A leucine in one of the target's helices lies at the heart of this site, with more hydrophobic side chains beside it and charged and polar ones farther out. The target is a polymerase beta nucleotidyltransferase domain-containing protein from the Parcubacteria group, possibly just one domain of it, and the binder is a helical minibinder of 90 residues. All structures and changes in binding described here come from computation, not from measurement.

The target sequence is: MDNMNILLSTDDIALRLKPLMERYGVQYAGVFGSQARGEAKPTSDIDLLVRFTATKSLLELVAIENAMSETVGRKVDLVTERSLHPYLKQNVLRDLKVVYDRS

The starting binder is: DDESERRFRRMIRMVRRDVREMEHMDPRELYRLLRKAERMRDRLMRRLLGGGDDDDDDDDDDDDDEEVIRELIYYIILYPALKIILRRRQ

This is the structural model for those sequences.
């Protein structure tokens, strides 16, 4: 594991996170930032935009973030759609690669 | 208004529950919570202060704005409480 700081593809991230997305009530999620642009380094955080089916408390958000980080082996930074500034939202959505959508 | 009051009271109960739980957490977990709370507070504040000019397409956003405000108040209350708890654990 100590040399497993391997750069996962977005498809690999989606596959690994799918059970957690279902467990924690994710409506949809996508990666953005350096991972989505193909500029991520093995130590880069994974920026994940998430819409939950219900509002999560701080404790719930951090627990989910930690579980996802452990599953993919890199730090996941959860950004909820509700907290995203509308001006920045357009930039995020332009780069967004959807990894979960329960439609 | 009765609905707004019920949602506000529910938010206050959630703060109280979370503070009770945080008082028993170790400092490393509390530091992670502090950083996330700060980021969430800042993001929600920017969301409210930088709102768009969309008066004519605003029908389904009224509840969202109320929810953003309520969530921001949650973090405004929770963040100082978390700092106090951390200080006592040092």
């Amino acid at each position: 594991m100590d040399n497993m700081n391997i750069l996962l593809s977005t498809d690999d991230i989606a596959l690994r996170l799918k059970p957690l997305m279902e467990r924690y009530g994710v409506q949809y999620a996508g990666v953005f930032g350096s991972q989505a642009r193909g500029e991520a380094k093995p130590t880069s955080d994974i920026d994940l935009l998430v819409r939950f089916t219900a509002t999560k408390s701080l404790l719930e958000l951090v627990a989910i973030e930690n579980a996802m980080s452990e599953t993919v082996g890199r730090k996941v930074d959860l950004v909820t759609e509700r907290s995203l500034h509308p001006y920045l939202k357009q930039n995020v959505l332009r780069d967004l690669k959807v990894v979960y959508d329960r439609s | 208004d009765d609905e707004s009051e019920r949602r506000f009271r529910r938010m206050i109960r959630m703060v109280r529950r979370d503070v009770r739980e945080m008082e028993h957490m170790d400092p490393r977990e509390l530091y992670r919570l502090l950083r996330k709370a700060e980021r969430m507070r800042d993001r929600l504040m920017r969301r409210l202060l930088g709102g768009g000019d969309d008066d004519d397409d605003d029908d389904d956003d009224d509840d969202d704005d109320e929810e953003v405000i309520r969530e921001l108040i949650y973090y405004i209350i929770l963040y100082p409480a978390l700092k106090i708890i951390l200080r006592r654990r040092q």

The central leucine is the target's Leu58. The binder surrounds it with Leu33, Lys36 and Ala37 from helix 2 and Tyr74, Tyr75 and Leu78 from helix 3, while helix 1 rests against the target's Ser57 and Leu59. Farther along, the binder forms salt bridges with the target's Glu65, Asp77 and Arg82. Every swap below is in the binder, and each trial is built on and compared with the best design so far.

Trial 1, p.Glu21Ser + p.Leu44Phe, is predicted to bind far worse. Glu21 lies against the target's Leu59 and Leu44 against its Ser83. Serine offers less packing surface and phenylalanine needs more room, but the variant cannot be placed reliably on the target, so both explanations are guesses.

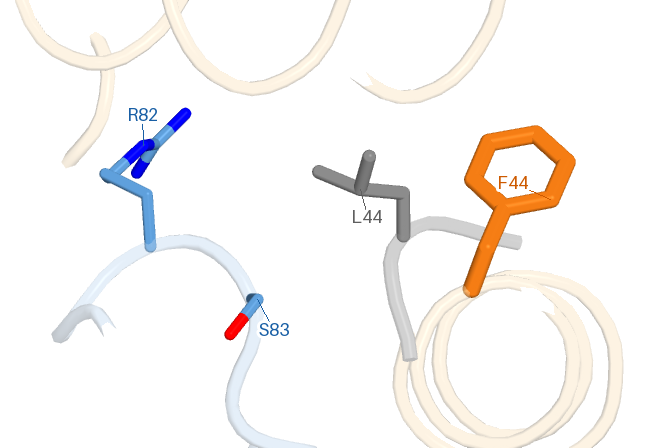
The site of p.Leu44Phe near the target's Arg82 and Ser83, with the old side chain gray, the new one orange and target residues blue. In every panel, a dashed line is a polar contact in that particular model; the text goes by what most predictions agree on, which may be fewer bonds.

Trial 2, p.Arg39Lys + p.Asp64Glu, is expected to help. Asp64 has no lasting contact, whereas glutamate, one carbon longer, forms a salt bridge with the target's Arg82. Arg39 only grazes the target's Glu65 and Asp77, and the new lysine sits near a like charge, the target's Lys75. The added bridge is the likelier source of the gain, and both swaps are carried forward.

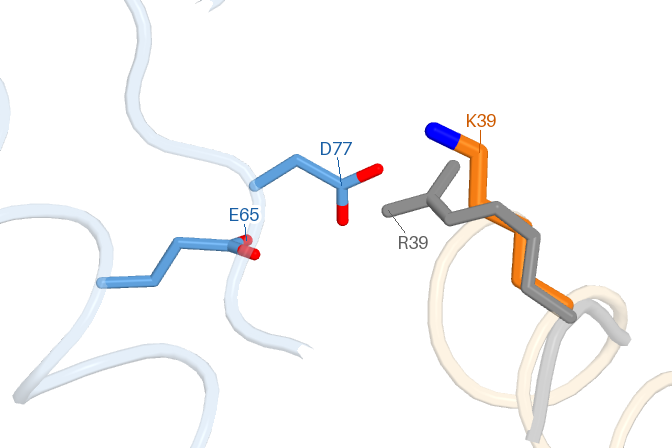
The swap p.Arg39Lys, with the target's Glu65 and Asp77.

With p.Leu44Arg + p.Tyr75Arg in trial 3, predicted binding is much weaker. Leu44 now lies against the target's Arg82 as well as Ser83, and Tyr75 covers its Leu58. No dependable complex emerges, though one positive charge beside an arginine and another against a leucine are both plausible liabilities.

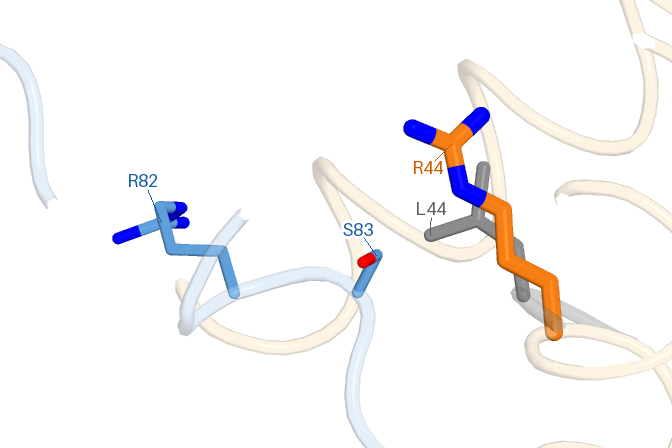
The swap p.Leu44Arg, with the target's Arg82 and Ser83.

In trial 4, p.Met14Ile + p.Lys36Arg is expected to hurt. Lys36 uses its carbon chain to pack on the target's Leu58 and Val62, and its amine to bridge Glu65 and Asp77 and hydrogen-bond to the backbone of the target's Leu78. Arginine keeps most of this but loses the Asp77 bridge. Isoleucine at 14 also largely gives up methionine's contact with the target's Ser57, so either swap could be responsible.

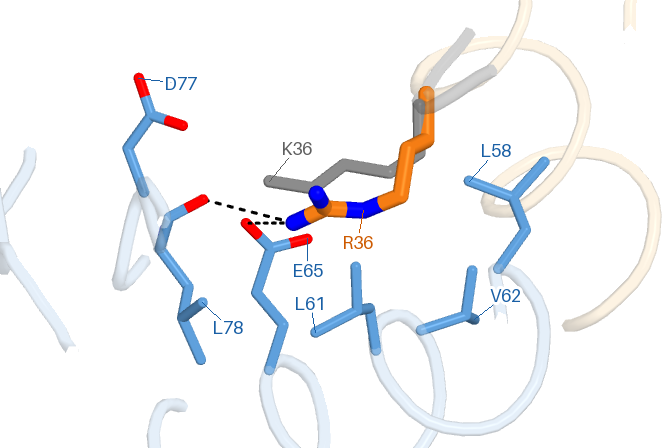
The swap p.Lys36Arg among the target's Leu58, Leu61, Val62, Glu65, Asp77 and Leu78.

Trial 5 brings p.Arg32Gln + p.Leu78Ile and is predicted to bind better. Arg32 hardly reaches the target's Asn66, but glutamine hydrogen-bonds to it and lies against Val62. A neutral amide seems well suited to this border between polar and hydrophobic surface. Isoleucine at binder position 78 loosens the contact with the target's Leu58, which suggests that glutamine supplies the gain. Both swaps are kept.

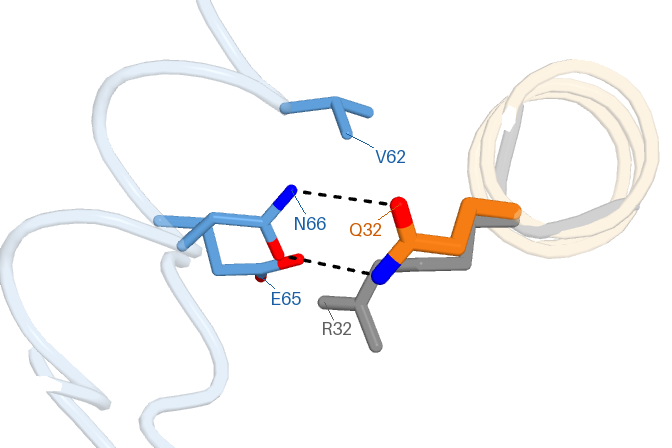
The swap p.Arg32Gln, with the target's Val62, Glu65 and Asn66.

Trial 6, p.Lys36Met + p.Arg47Gln, is predicted to be very harmful. Methionine packs on the target's Leu58, Leu61 and Val62, but without an amine it forfeits lysine's salt bridges and backbone hydrogen bond. Gln47 trades arginine's bond to the backbone of the target's Arg82 for a backbone bond to His85. The lost polar network at 36 is the more probable cause.

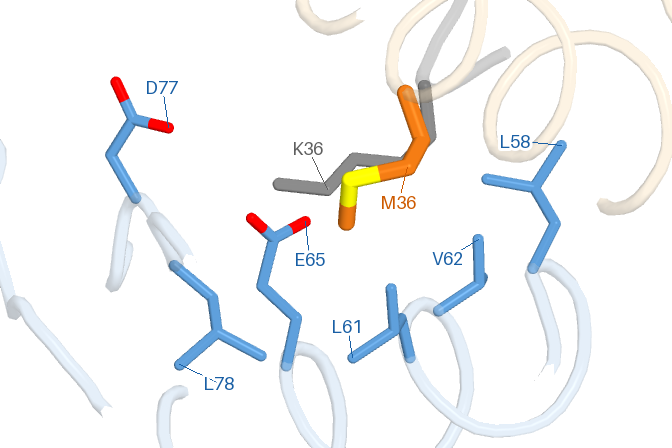
The swap p.Lys36Met among the target's Leu58, Leu61, Val62, Glu65, Asp77 and Leu78.

Trial 7, p.Leu33Glu + p.Glu67Trp, is expected to hurt badly. Leu33 nestles among the target's Leu58, Leu59 and Val62, where a carboxylate would be costly to bury. Glu67 lies along the target's Arg82, and tryptophan replaces a complementary charge with bulk. The variant has no trustworthy placement, so these reasons remain inferences.

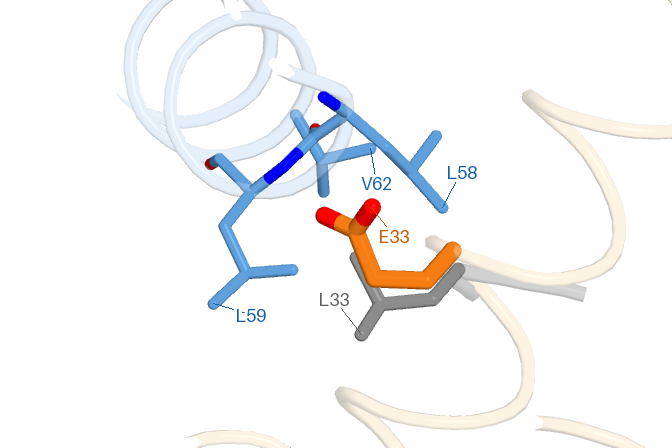
The swap p.Leu33Glu, laid onto the earlier design's pose beside the target's Leu58, Leu59 and Val62.

In trial 8, p.Gly50Leu + p.Glu71Met leaves predicted binding about the same and is not kept. Met71 abandons the salt bridge with the target's Arg82 and rests on Thr55, while Leu50 loses glycine's backbone hydrogen bond to the target's His85. New contacts may compensate: the binder's Arg47 settles against the target's Leu84 and His85, and Glu64 pairs with the target's Arg51.

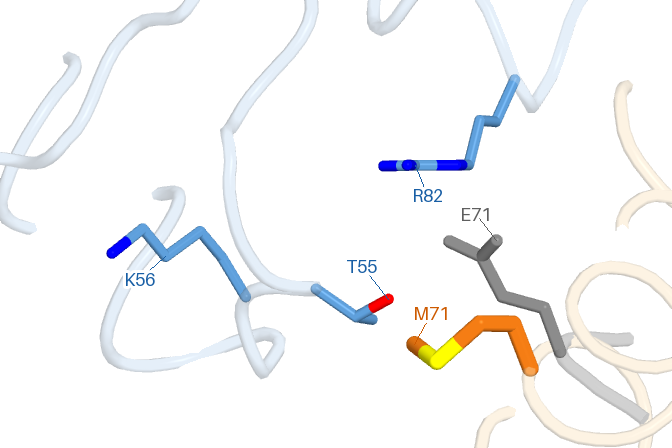
The swap p.Glu71Met, with the target's Thr55, Lys56 and Arg82.

Trial 9, p.Ala37Arg + p.Gly51Lys, is predicted to bind much worse. Ala37 sits directly against the target's Leu58, where a long, charged side chain probably has no room. Gly51, in a loop, only brushes the target's His85. That makes position 37 the stronger suspect, although no credible complex is available to show it.

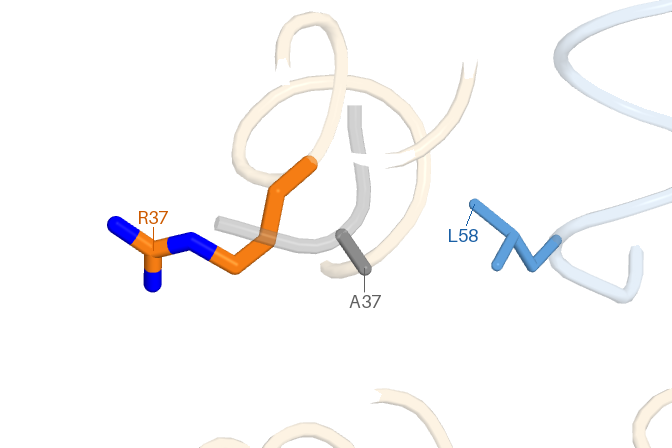
The swap p.Ala37Arg, laid onto the earlier design's pose beside the target's Leu58.

For trial 10, p.Asp18His + p.Tyr74Phe, predicted binding is far weaker. Tyr74 both packs on the target's Leu58 and hydrogen-bonds to its backbone, and phenylalanine lacks the hydroxyl for that bond. Histidine puts a ring where Asp18 meets the target's Leu59. The variant's position on the target is uncertain, and either change could be the cause.

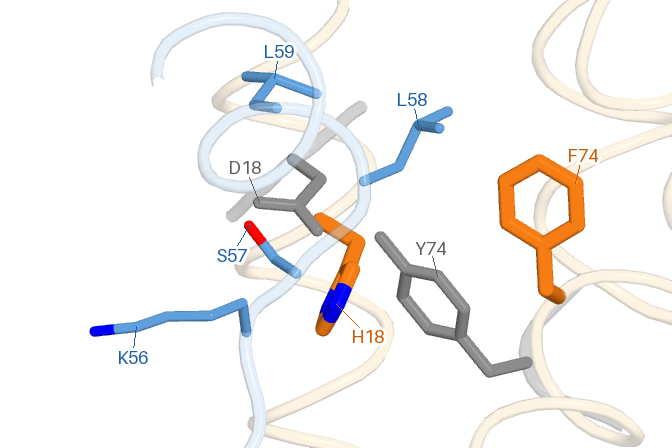
The swaps p.Asp18His and p.Tyr74Phe, laid onto the earlier design's pose near the target's Lys56, Ser57, Leu58 and Leu59.

Trial 11, p.Lys39Glu + p.Met40Ile, is predicted to be harmless but no gain, and is set aside. Reversing the charge at 39 exchanges one like-charged neighbor for another, the target's Lys75 for its Asp77. Isoleucine retains little of Met40's contact with the target's Leu61, and the binder's Arg43 loses its bridge to Asp77. These contacts appear to be dispensable here.

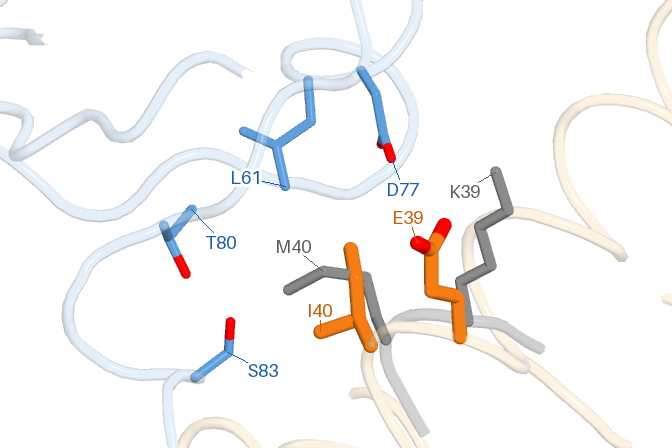
The swaps p.Met40Ile and p.Lys39Glu, with the target's Leu61, Asp77, Thr80 and Ser83.

In trial 12, p.Glu21Thr + p.Glu71Asp is expected to hurt greatly. Threonine still lies against the target's Leu59, but the shorter Asp71 loses the bridge to the target's Arg82 and finds no other partner. Met71 loses that bridge too in trial 8, with no net penalty, so the bridge alone is an incomplete explanation. Methionine's substitute packing may make the difference, or position 21 may need its longer side chain.

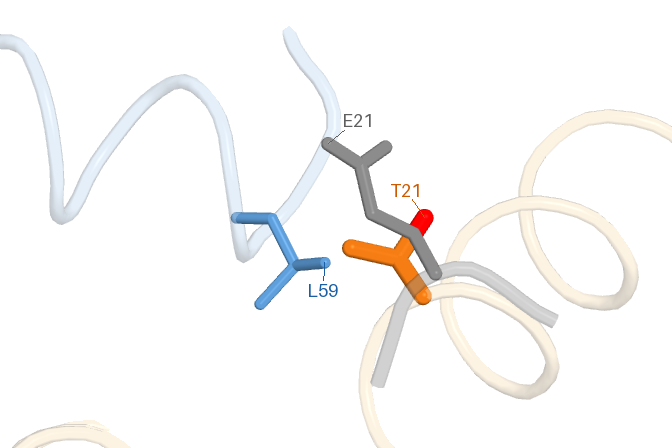
The swap p.Glu21Thr, with the target's Leu59.

Trial 13, p.Gln32Leu + p.Gly50Asp, is predicted to bind worse. Leucine cannot make glutamine's hydrogen bond to the target's Asn66, and it also drifts from Val62. Asp50 packs against and hydrogen-bonds to the target's His85, where glycine offers only a backbone bond. The visible loss is at 32, consistent with an amide fitting that spot.

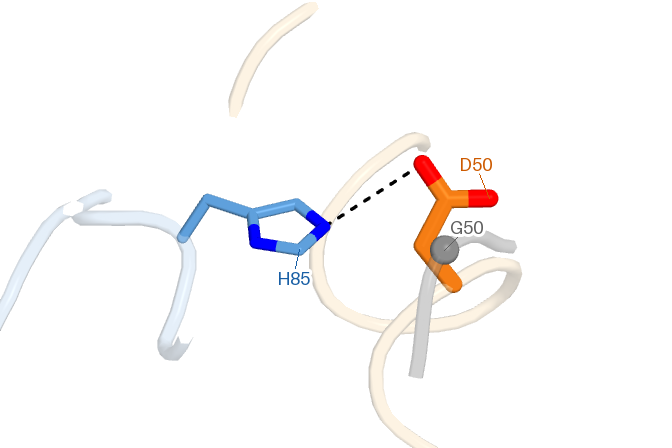
The swap p.Gly50Asp, with the target's His85.

Trial 14, p.Leu33Ile + p.Arg43Tyr, makes little difference to predicted binding and is not retained. Isoleucine preserves leucine's contacts with the target's Leu58, Leu59 and Val62. Tyr43 gives up arginine's bridge to the target's Asp77 and spreads over Val79, Ser83, Leu84 and Leu88. Hydrophobic packing can apparently stand in for a charge pair at 43.

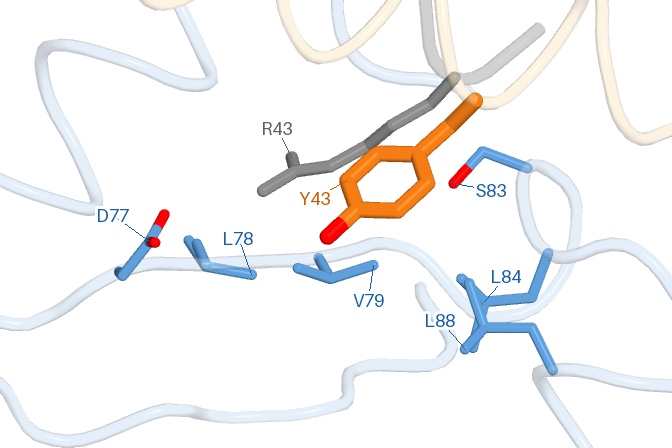
The swap p.Arg43Tyr, with the target's Asp77, Leu78, Val79, Ser83, Leu84 and Leu88.

Trial 15, p.Asp18Glu + p.Gly50Pro, is predicted to be neutral, so the best design so far stands. Glu18 stays against the target's Leu59 and adds a hydrogen bond to Ser57. Pro50 loses the backbone bond to the target's His85. The effects may cancel, or both may be small.

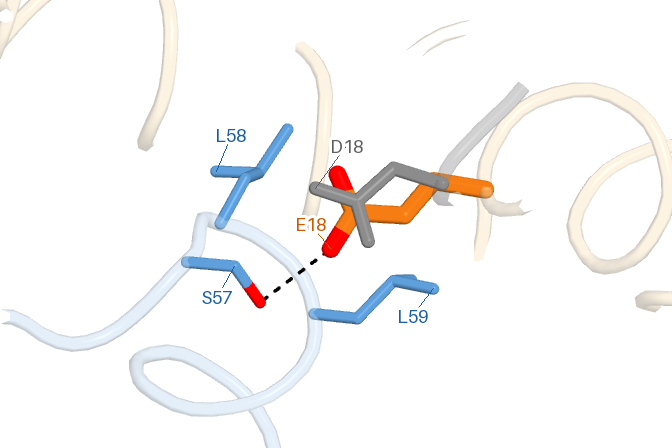
The swap p.Asp18Glu, with the target's Ser57, Leu58 and Leu59.

With p.Asp18Tyr + p.Glu71Gln, trial 16 is predicted to bind far worse, and no reliable arrangement of the two proteins is found. Glutamine removes the charge that pairs with the target's Arg82, and tyrosine brings bulk beside its Leu59. Both ring-bearing replacements at 18 accompany large losses while glutamate is tolerated, which hints at crowding, though each comes with a second swap.

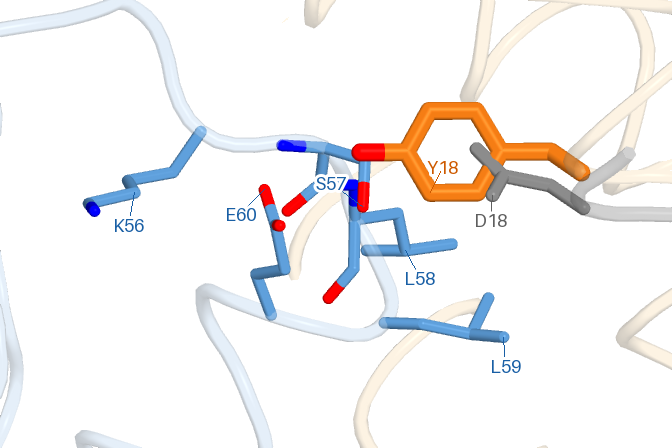
The swap p.Asp18Tyr, laid onto the earlier design's pose near the target's Lys56, Ser57, Leu58, Leu59 and Glu60.

Trial 17, p.Arg43Leu + p.Ile78Met, is predicted to be helpful. Flexible methionine restores the packing on the target's Leu58 that isoleucine barely makes. Leu43 drops the bridge to the target's Asp77 but stays against Ser83, and the binder's Arg47 gains contact with the target's Leu84 and His85. Better coverage of Leu58 is a reasonable explanation, though the swaps are not tested apart. Both are carried forward.

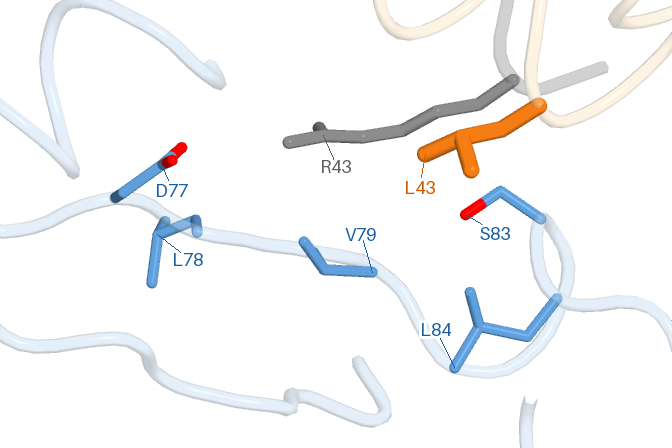
The swap p.Arg43Leu, with the target's Asp77, Leu78, Val79, Ser83 and Leu84.

Trial 18, p.Leu44His + p.Glu67Tyr, is predicted to be severely harmful. His44 still rests on the target's Ser83 and Tyr67 on its Arg82, while the binder's Lys36 and Met40 slip off the target's Leu61. These modest changes do not account for so large a drop, though losing a negative charge beside Arg82 may contribute.

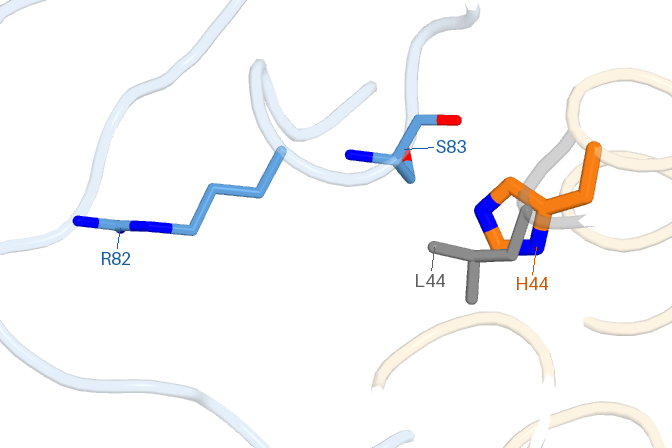
The swap p.Leu44His, with the target's Arg82 and Ser83.

The best design overall comes from trial 17 and differs from the start by p.Arg32Gln + p.Arg39Lys + p.Arg43Leu + p.Asp64Glu + p.Leu78Met. It is predicted to bind far better than the starting design, with a confidently modelled interface in which Lys39 now pairs with the target's Asp77.

Its sequence is: DDESERRFRRMIRMVRRDVREMEHMDPRELYQLLRKAEKMRDLLMRRLLGGGDDDDDDDDDDDEDEEVIRELIYYIIMYPALKIILRRRQ

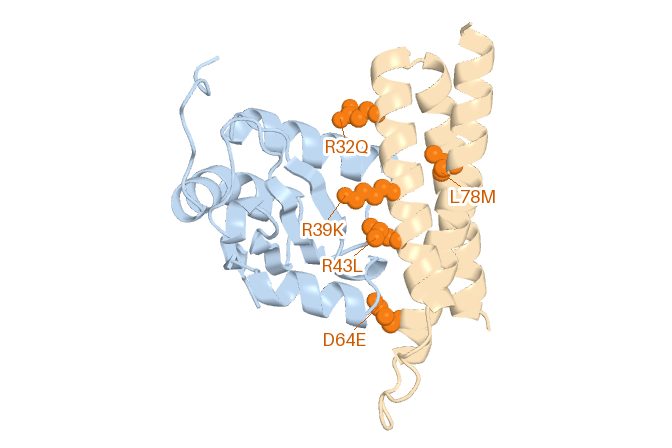
The whole final complex, with the target pale blue, the binder pale orange and side chains that differ from the start as orange spheres.

The predictions favor a close, largely nonpolar cover over the target's Leu58, Leu59 and Val62: leucine or isoleucine at binder position 33, a small alanine at 37, tyrosines at 74 and 75, and methionine at 78. Around this patch they favor polar groups of the right reach, with Lys36 meeting the target's Glu65, Asp77 and Leu78 backbone, Gln32 meeting its Asn66, and glutamates at 64, 67 and 71 gathered around its Arg82. Leucines at 43 and 44 suit the surface by the target's Ser83, while binder positions 39 and 50 appear more forgiving.

Because the swaps come in pairs, the warnings are inferences. The predictions argue against introducing charge at binder positions 33, 37 or 75, placing rings at 18, 44 or 67, shortening Glu21 or Glu71, and giving up the amine of Lys36, the amide of Gln32 or the hydroxyl of Tyr74.